The target is a homologue of hemolysin protein from Bdellovibrionota, possibly a single domain of it.

Target sequence: MIMERPDFIQNCEDLRSTESFSYPGDNETFVTGAHLGEMLGLKKIAVNYHILQPGDRSSWPHAHKEQEEFIFVLEGTPQVWIDGKVFDLKSGDCVSLPAGTGHAHSVINNSEDEVKLMVIGQIEAPDDRIFYPLHPERNKECDEDGWFWKDHPKHKLGSHDGLPDKKRPK

Starting binder sequence: MDEKEAKELAKELIKEYGLKLPEKYKIITSRLVRGHPKPKNAKLIQETKNQVMYILPVKYKGKKRYLRFVAKKEK

The predicted pose of the binder on its target:
């Protein structure tokens, strides 16, 4: 007798959605994918499947005070932006982002293929704070909401503007 | 807000807003978030054959927050 798999065993592609997000007041769209952890009942670990189309990035560059992040490249050849510098990634590479370091990050897909990431982190904590080195208006919004990281560590910012090549103004 | 409170609030809001859900359902997760997205009304942000994820604005302790929950079809 062949048994159906329990609901907590799923393929991430079966949970995949085309819904994307945008920051308030902005038209840029970002990742699609799935909130795997929450969809499958996890309450302490955030596990997110992220899909970046060619010319997309994962977010505006940011750093968390209390939330840790871990990024694993499942498929593709993206770049990771860290503090104004970019580093090439490939399948199997991972990026560890301990809380509190202040290293702002974002993943950029300048390739011609989809990039697939698994992003693991903590479930959002009420004490977390966030800092966007390239988006002062977003920092003002976060401050109004009580979660801007005012005393973030200062790191020398490289010259990269955080944009995918296709989204850079001409 | 603890998980029990968040799940009860999700059930109340489902009824209040008439959200689309299976006839029989169980709330799998429910919690306050700061947004992302920040919809003006209830928004379906993920759906599979048996599950839906909604986010919607709420007030909690005088602050605007968002409730994000997952409901799963039973049987």
């Amino acid at each position: 007798m062949i048994m159906e798999r329990p609901d907590f065993i799923q393929n991430c592609e079966d949970l995949r959605s085309t819904e994307s997000f945008s920051y308030p007041g902005d038209n840029e769209t970002f990742v699609t994918g799935a909130h795997l952890g929450e969809m499958l009942g996890l309450k302490k670990i955030a596990v997110n499947y992220h899909i970046l189309q060619p010319g997309d990035r994962s977010s505006w560059p940011h750093a968390h005070k209390e939330q840790e992040e871990f990024i694993f490249v499942l498929e593709g050849t993206p770049q990771v932006w860290i503090d104004g510098k970019v580093f090439d990634l490939k399948s199997g590479d991972c990026v560890s982002l301990p809380a509190g370091t202040g290293h702002a990050h974002s993943v950029i897909n300048n390739s011609e293929d989809e990039v697939k990431l698994m992003v693991i982190g903590q479930i959002e904590a009420p004490d977390d704070r966030i800092f966007y080195p390239l988006h002062p208006e977003r920092n003002k919004e976060c401050d109004e909401d009580g979660w801007f990281w005012k005393d973030h560590p200062k790191h020398k910012l490289g010259s990269h503007d955080g944009l995918p090549d296709k989204k850079r103004p001409k | 807000m603890d998980e029990k409170e968040a799940k009860e609030l999700a059930k109340e809001l489902i009824k209040e807003y008439g959200l689309k859900l299976p006839e029989k359902y169980k709330i799998i997760t429910s919690r306050l978030v700061r947004g992302h997205p920040k919809p003006k009304n209830a928004k379906l942000i993920q759906e599979t054959k048996n599950q839906v994820m909604y986010i919607l604005p709420v007030k909690y302790k005088g602050k605007k927050r968002y409730l994000r929950f997952v409901a799963k079809k039973e049987k």

The structures and effects described here are predictions from a structural model, plausible but untested by experiment.

## Mutant 1: R31->N/Q51->E

Relative to the starting design, R31->N/Q51->E is predicted to bind far worse. The binder's R31 had formed a salt bridge with the target's E38 and touched I123, while its Q51 had hydrogen-bonded to the backbone of the target's M39. The mutant cannot be placed reliably on the target, so its contacts are unknown. Trading a positive charge for a negative one near acidic residues may be responsible, but the two mutations cannot be separated.

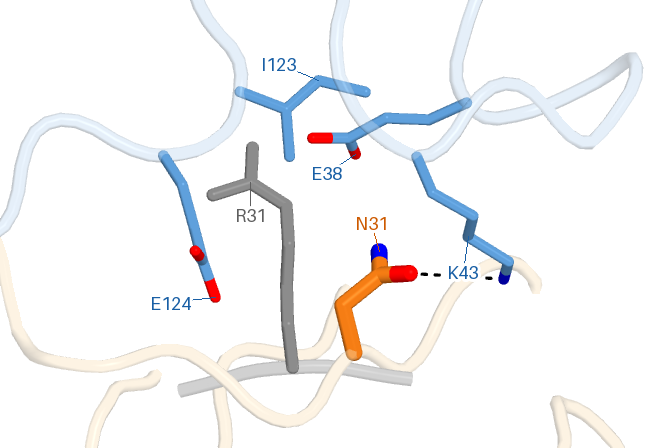
R31->N beside the target's E38, K43, I123 and E124, with the old side chain gray, the new one orange and target residues blue. Dashes in these pictures mark polar contacts in a single prediction; some don't hold up in repeat predictions, and the text doesn't count them.

## Mutant 2: Q51->R

According to the structural model, Q51->R increases binding to the target. Like glutamine, arginine on this fourth strand lies against the target's M39 and hydrogen-bonds to its backbone. It also reaches the target's L40 and forms a salt bridge with D7. The likely advantage is a long, positively charged side chain that adds an ion pair while preserving the old contacts. Q51->R is carried forward.

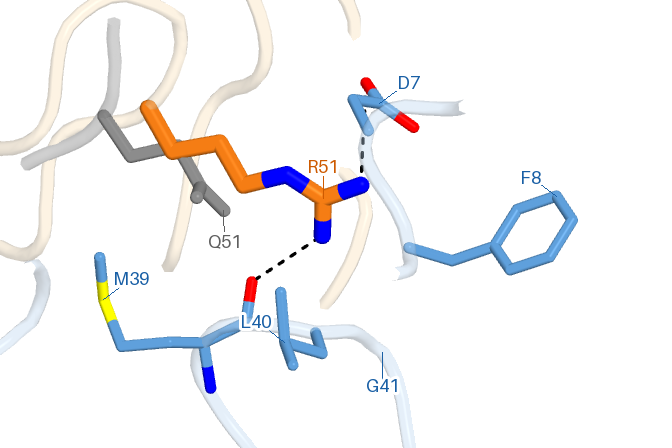
Q51->R with the target's D7, F8, M39, L40 and G41.

## Mutant 3: M53->Q

The M53->Q mutant is expected to bind less tightly than the best design so far. Methionine, also on the fourth strand, rests against the target's H35, E38 and M39. Glutamine replaces this packing with hydrogen bonds to H35 and E38, and the binder's R51 loses touch with the target's L40. In this setting, the polar contacts apparently fail to repay the lost packing, and M53 stays.

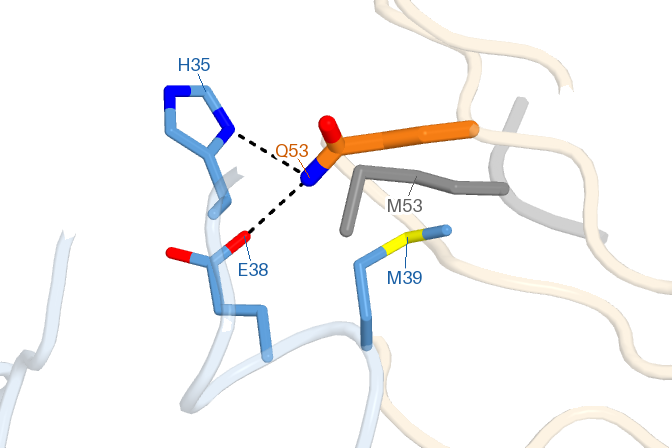
M53->Q with the target's H35, E38 and M39.

## Mutant 4: M53->E

With M53->E, predicted binding deteriorates relative to the best design so far. Glutamate touches and hydrogen-bonds to the target's H35, but gives up methionine's packing against E38 and M39. It also brings a negative charge close to the target's E38, which probably adds repulsion. The mutation is dropped.

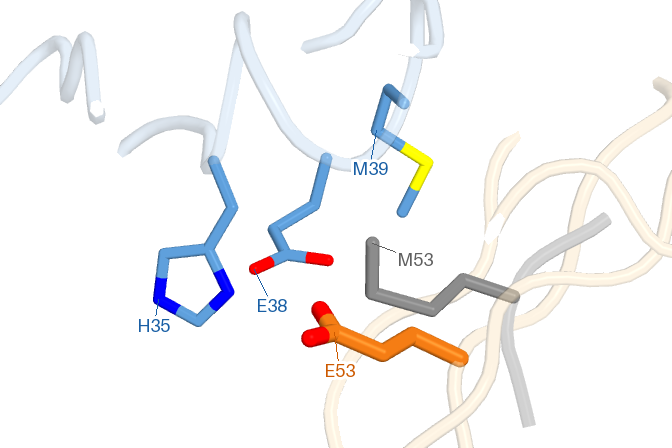
M53->E with the target's H35, E38 and M39.

## Mutant 5: Q46->T

Relative to the best design so far, Q46->T is predicted to bind better. Glutamine on the third strand had hydrogen-bonded to the backbone of the target's L15 and H35 and touched A34 and M39. Threonine keeps only the M39 contact, so local contacts alone do not explain the gain. A short, branched side chain suits a strand and may let the binder settle differently: its T29 gains a hydrogen bond to the backbone of the target's E38, and its R31 now lies against that glutamate. Q46->T joins Q51->R.

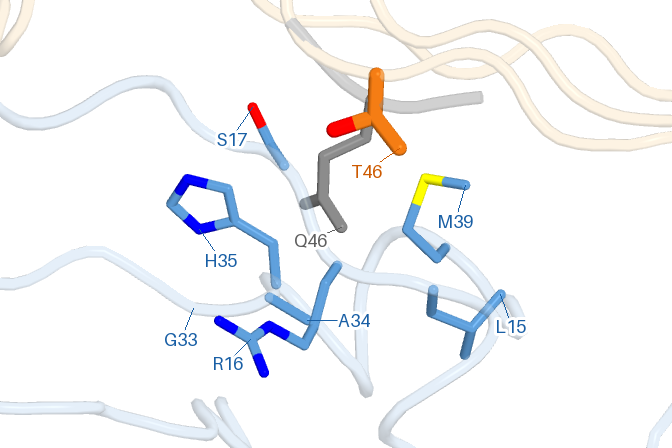
Q46->T with the target's L15, R16, S17, A34, H35 and M39.

## Mutant 6: H36->Y/N50->H

According to the structural model, H36->Y/N50->H decreases binding. On the binder's second strand, H36 lies against the target's F21 and Y23, whereas tyrosine contacts F21 and H35. In a binder loop, N50 only grazes the target's D7 and Q10, whereas histidine rests against D7. The binder's I45 also loses contact with the target's E19. The larger ring at position 36 may fit poorly, but neither mutation is tested alone, and both are discarded.

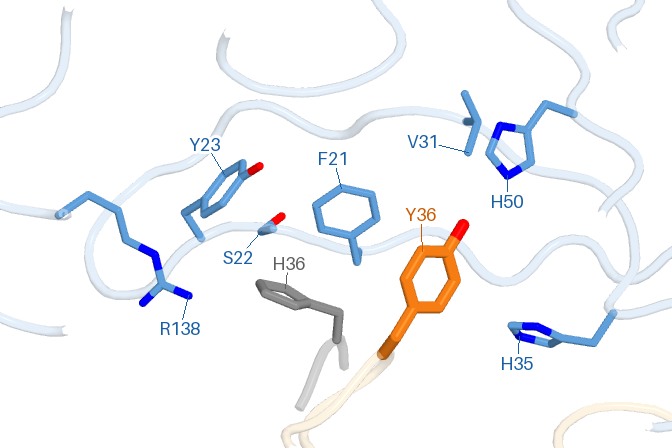
H36->Y with nearby target residues, including F21, S22, Y23 and H35.

## Mutant 7: V58->P

The V58->P mutant is expected to bind about as well as the best design so far. Neither valine nor proline at this fourth-strand position makes lasting contact with the target, which probably explains the tolerance. New contacts appear elsewhere, including a salt bridge from the binder's K49 to the target's E4, but bring no clear benefit. V58 is retained.

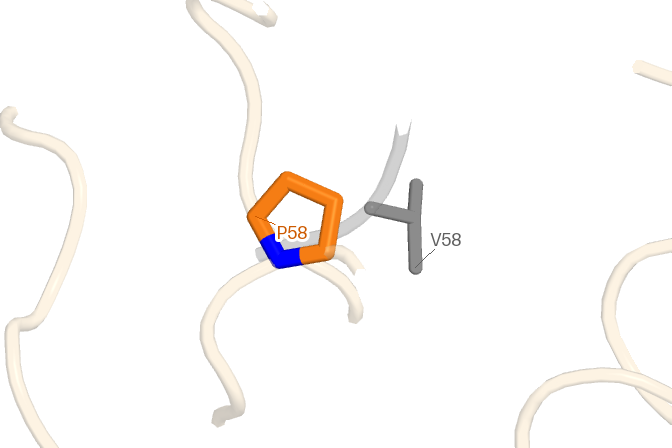
V58->P, with no target residue close enough to be drawn.

## Mutant 8: E3->L/R34->D

For E3->L/R34->D, predicted binding falls below that of the best design so far. E3, in the binder's first helix, forms a salt bridge with the target's K43; leucine keeps the contact but cannot pair with the charge. The binder's loop residue R34 lies against the target's W147, which the shorter aspartate scarcely reaches. Either loss could account for the result, and neither mutation is kept.

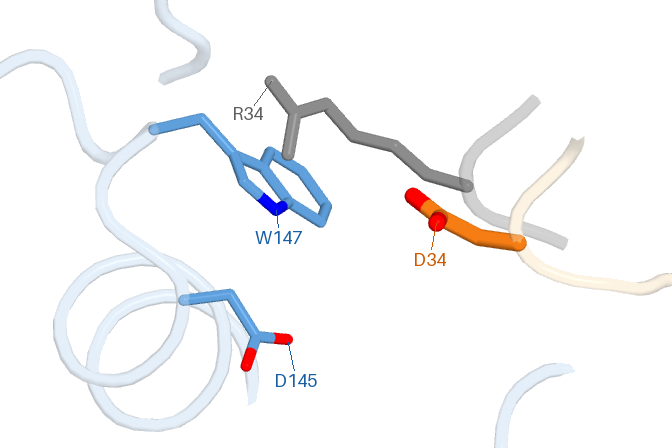
R34->D with the target's D145 and W147.

## Mutant 9: H36->E/M53->Q

Relative to the best design so far, H36->E/M53->Q is predicted to bind better. The binder's residue 36 leaves the target's F21 and Y23, touches P24, and forms a backbone-to-backbone hydrogen bond with S22. Nearby, the binder's K38 bonds to the target's S20 backbone and to S22, suggesting that the second strand now pairs with a target strand.

Q53 preserves methionine's packing against the target's H35 and M39 and adds a hydrogen bond to E38. M53->Q alone was unfavorable in mutant 3, but that design still had Q46, so the gain cannot be assigned to H36->E alone. Both mutations are carried forward.

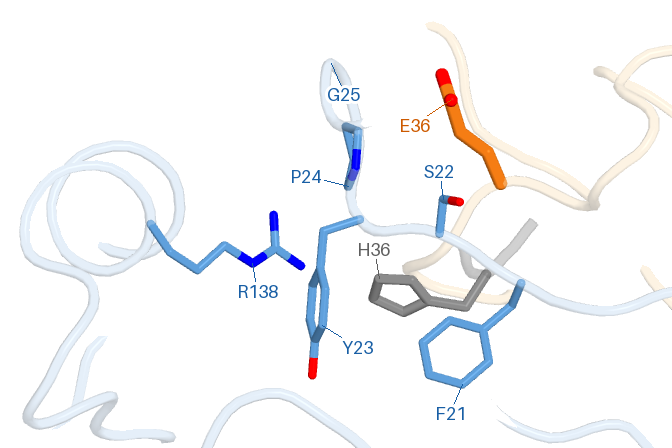
H36->E with the target's F21, S22, Y23, P24, G25 and R138.

## Mutant 10: R34->Y/R68->H

According to the structural model, R34->Y/R68->H greatly decreases binding. Tyrosine preserves R34's contact with the target's W147 but loses its salt bridge to E124. On the binder's fifth strand, histidine still touches the target's H35, but offers E38 packing and a hydrogen bond in place of R68's salt bridge. The binder shifts, and its E36 loses the backbone bond to the target's S22. Removing positive charges from an acidic surface is a plausible cause, though each mutation's share is unknown. Both arginines stay.

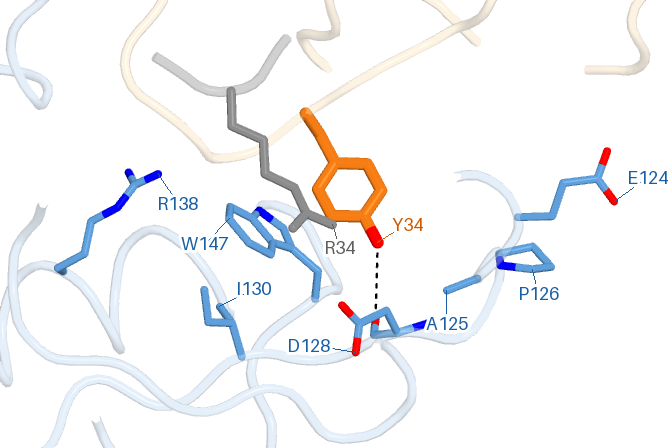
R34->Y with nearby target residues, including E124, P126, R138 and W147.

## Mutant 11: E36->W

The E36->W mutant is expected to bind far less tightly than the best design so far. Tryptophan lies against the target's F21, V31 and H35, abandoning the P24 contact and the backbone bond to S22. The binder's K38 also loses its bonds to the target's S20 and S22. Histidine and tyrosine at position 36 contacted F21 too, suggesting that a ring here favors that patch at the expense of strand pairing. E36 is retained.

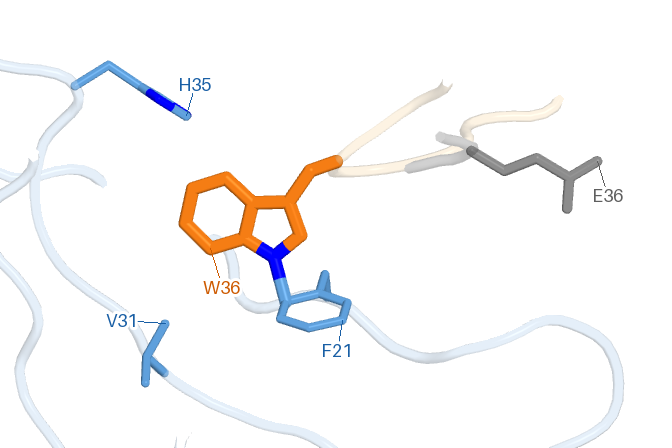
E36->W with the target's F21, V31 and H35, the old binder laid onto the new pose.

## Mutant 12: R68->N

With R68->N, predicted binding deteriorates sharply from the best design so far. Arginine lies against the target's H35 and forms a salt bridge with E38, while the short, neutral asparagine only brushes E38. This single mutation shows that position 68 matters in its own right. Together with the histidine of mutant 10, it suggests a need for both reach and positive charge. R68 stays.

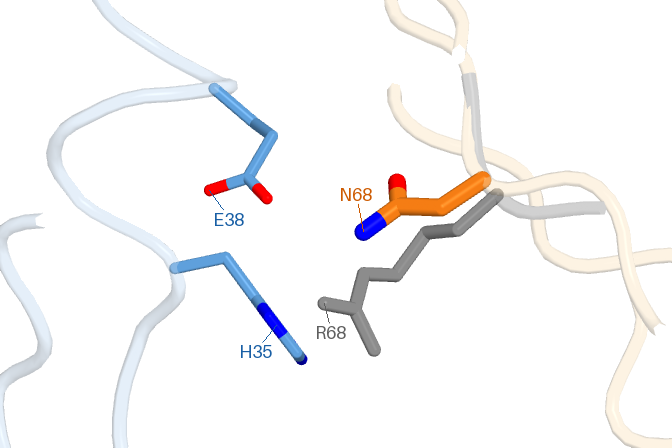
R68->N with the target's H35 and E38.

## Mutant 13: I45->Q

Relative to the best design so far, I45->Q is predicted to bind worse. Isoleucine on the third strand sits against the target's S17 and E19, and its backbone hydrogen-bonds to that of T18. Glutamine loses these contacts, leaving a backbone hydrogen bond to S17. The branched, nonpolar side chain may hold this strand against the target's loop better than a flexible, polar one, and I45 is kept.

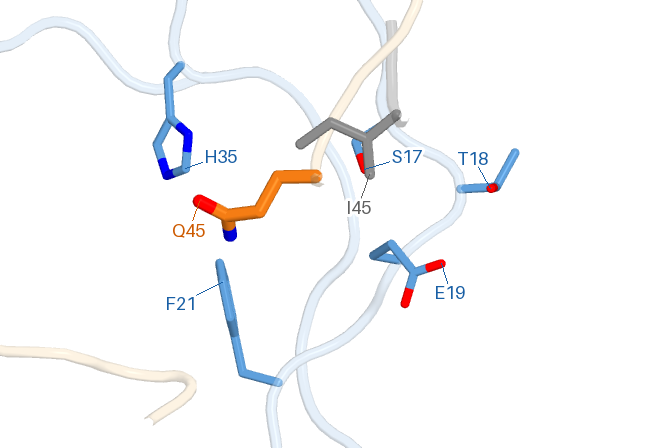
I45->Q with the target's S17, T18, E19, F21 and H35.

## Mutant 14: T46->E

According to the structural model, T46->E greatly decreases binding. Threonine by now nestles against the target's L15, S17 and M39. Glutamate reaches A34, H35 and M39 and hydrogen-bonds to H35, much as the original glutamine did. The binder shifts, and its first strand loses hydrogen bonds to the target's K43 and E38. Both longer side chains fare worse than threonine, suggesting that bonds to H35 from here cost a better overall fit. T46 stays.

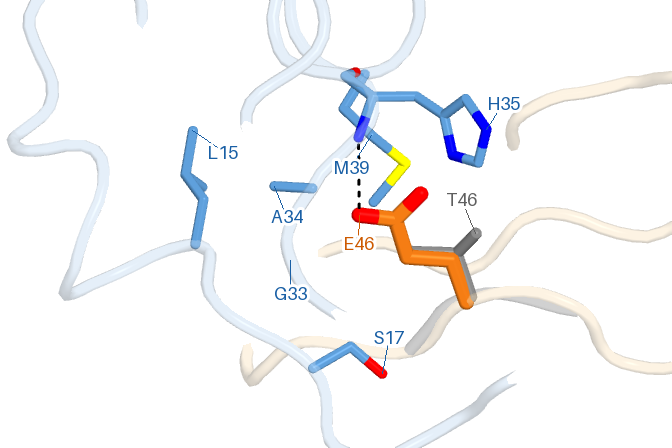
T46->E with the target's L15, S17, A34, H35 and M39, the old binder laid onto the new pose.

## Mutant 15: L44->V

The L44->V mutant is expected to bind about as well as the best design so far. Leucine in this binder loop only skims the target's T18, and valine makes no persistent contact, so there is probably little to lose. The neighboring I45 loses some target contacts and T46 gains a hydrogen bond, with no clear net effect. L44 is retained.

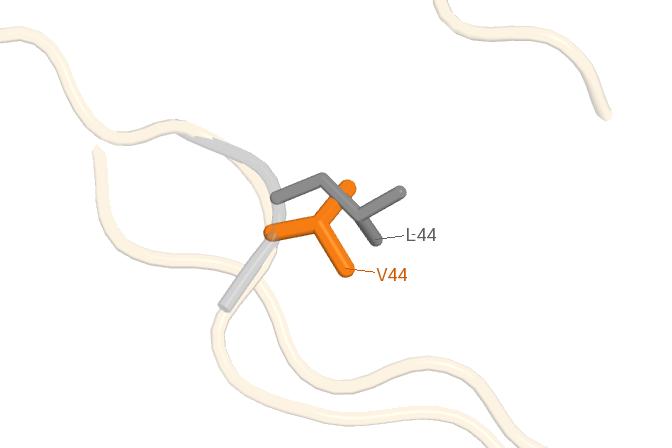
L44->V, with no target residue near enough to be shown.

## What the target favors

The best design overall is mutant 9, which carries H36->E/Q46->T/Q51->R/M53->Q. Its interface is modelled with confidence, and it is predicted to bind far better than the starting design.

Final binder sequence: MDEKEAKELAKELIKEYGLKLPEKYKIITSRLVRGEPKPKNAKLITETKNRVQYILPVKYKGKKRYLRFVAKKEK

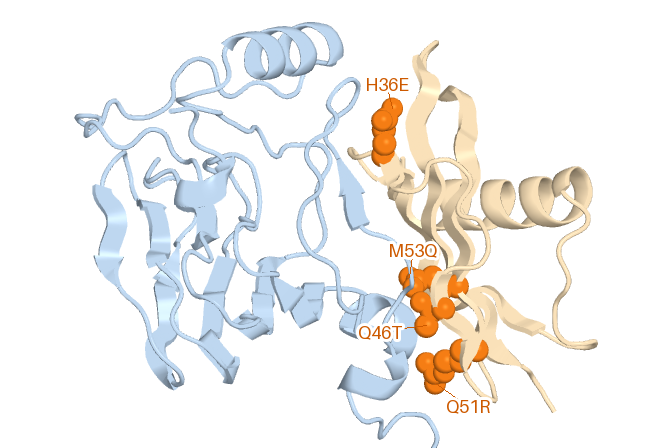
The final complex, with the target pale blue, the binder pale orange and the side chains that differ from the start as orange spheres.

The predictions favor long, positively charged side chains facing the target's acidic residues. The clearest cases are the binder's R68, paired with the target's E38, and its R51, paired with D7. The binder's R31 and R34 also form salt bridges, to the target's E38 and E124, though they were changed only alongside other residues.

Around the target's H35 and M39, close packing appears to matter more than extra hydrogen bonds. The model prefers a compact threonine at binder position 46, and accepts glutamine at 53 in the design where it preserves methionine's packing. Along the target's S17 to P24, it favors a branched, nonpolar isoleucine at binder position 45 and a residue at 36, here glutamate, that is compatible with backbone pairing. Binder positions 44 and 58 tolerate the substitutions tried.

The predictions argue against bulky aromatic residues at binder position 36, glutamate at 46 or 53, and shorter, uncharged replacements for R68.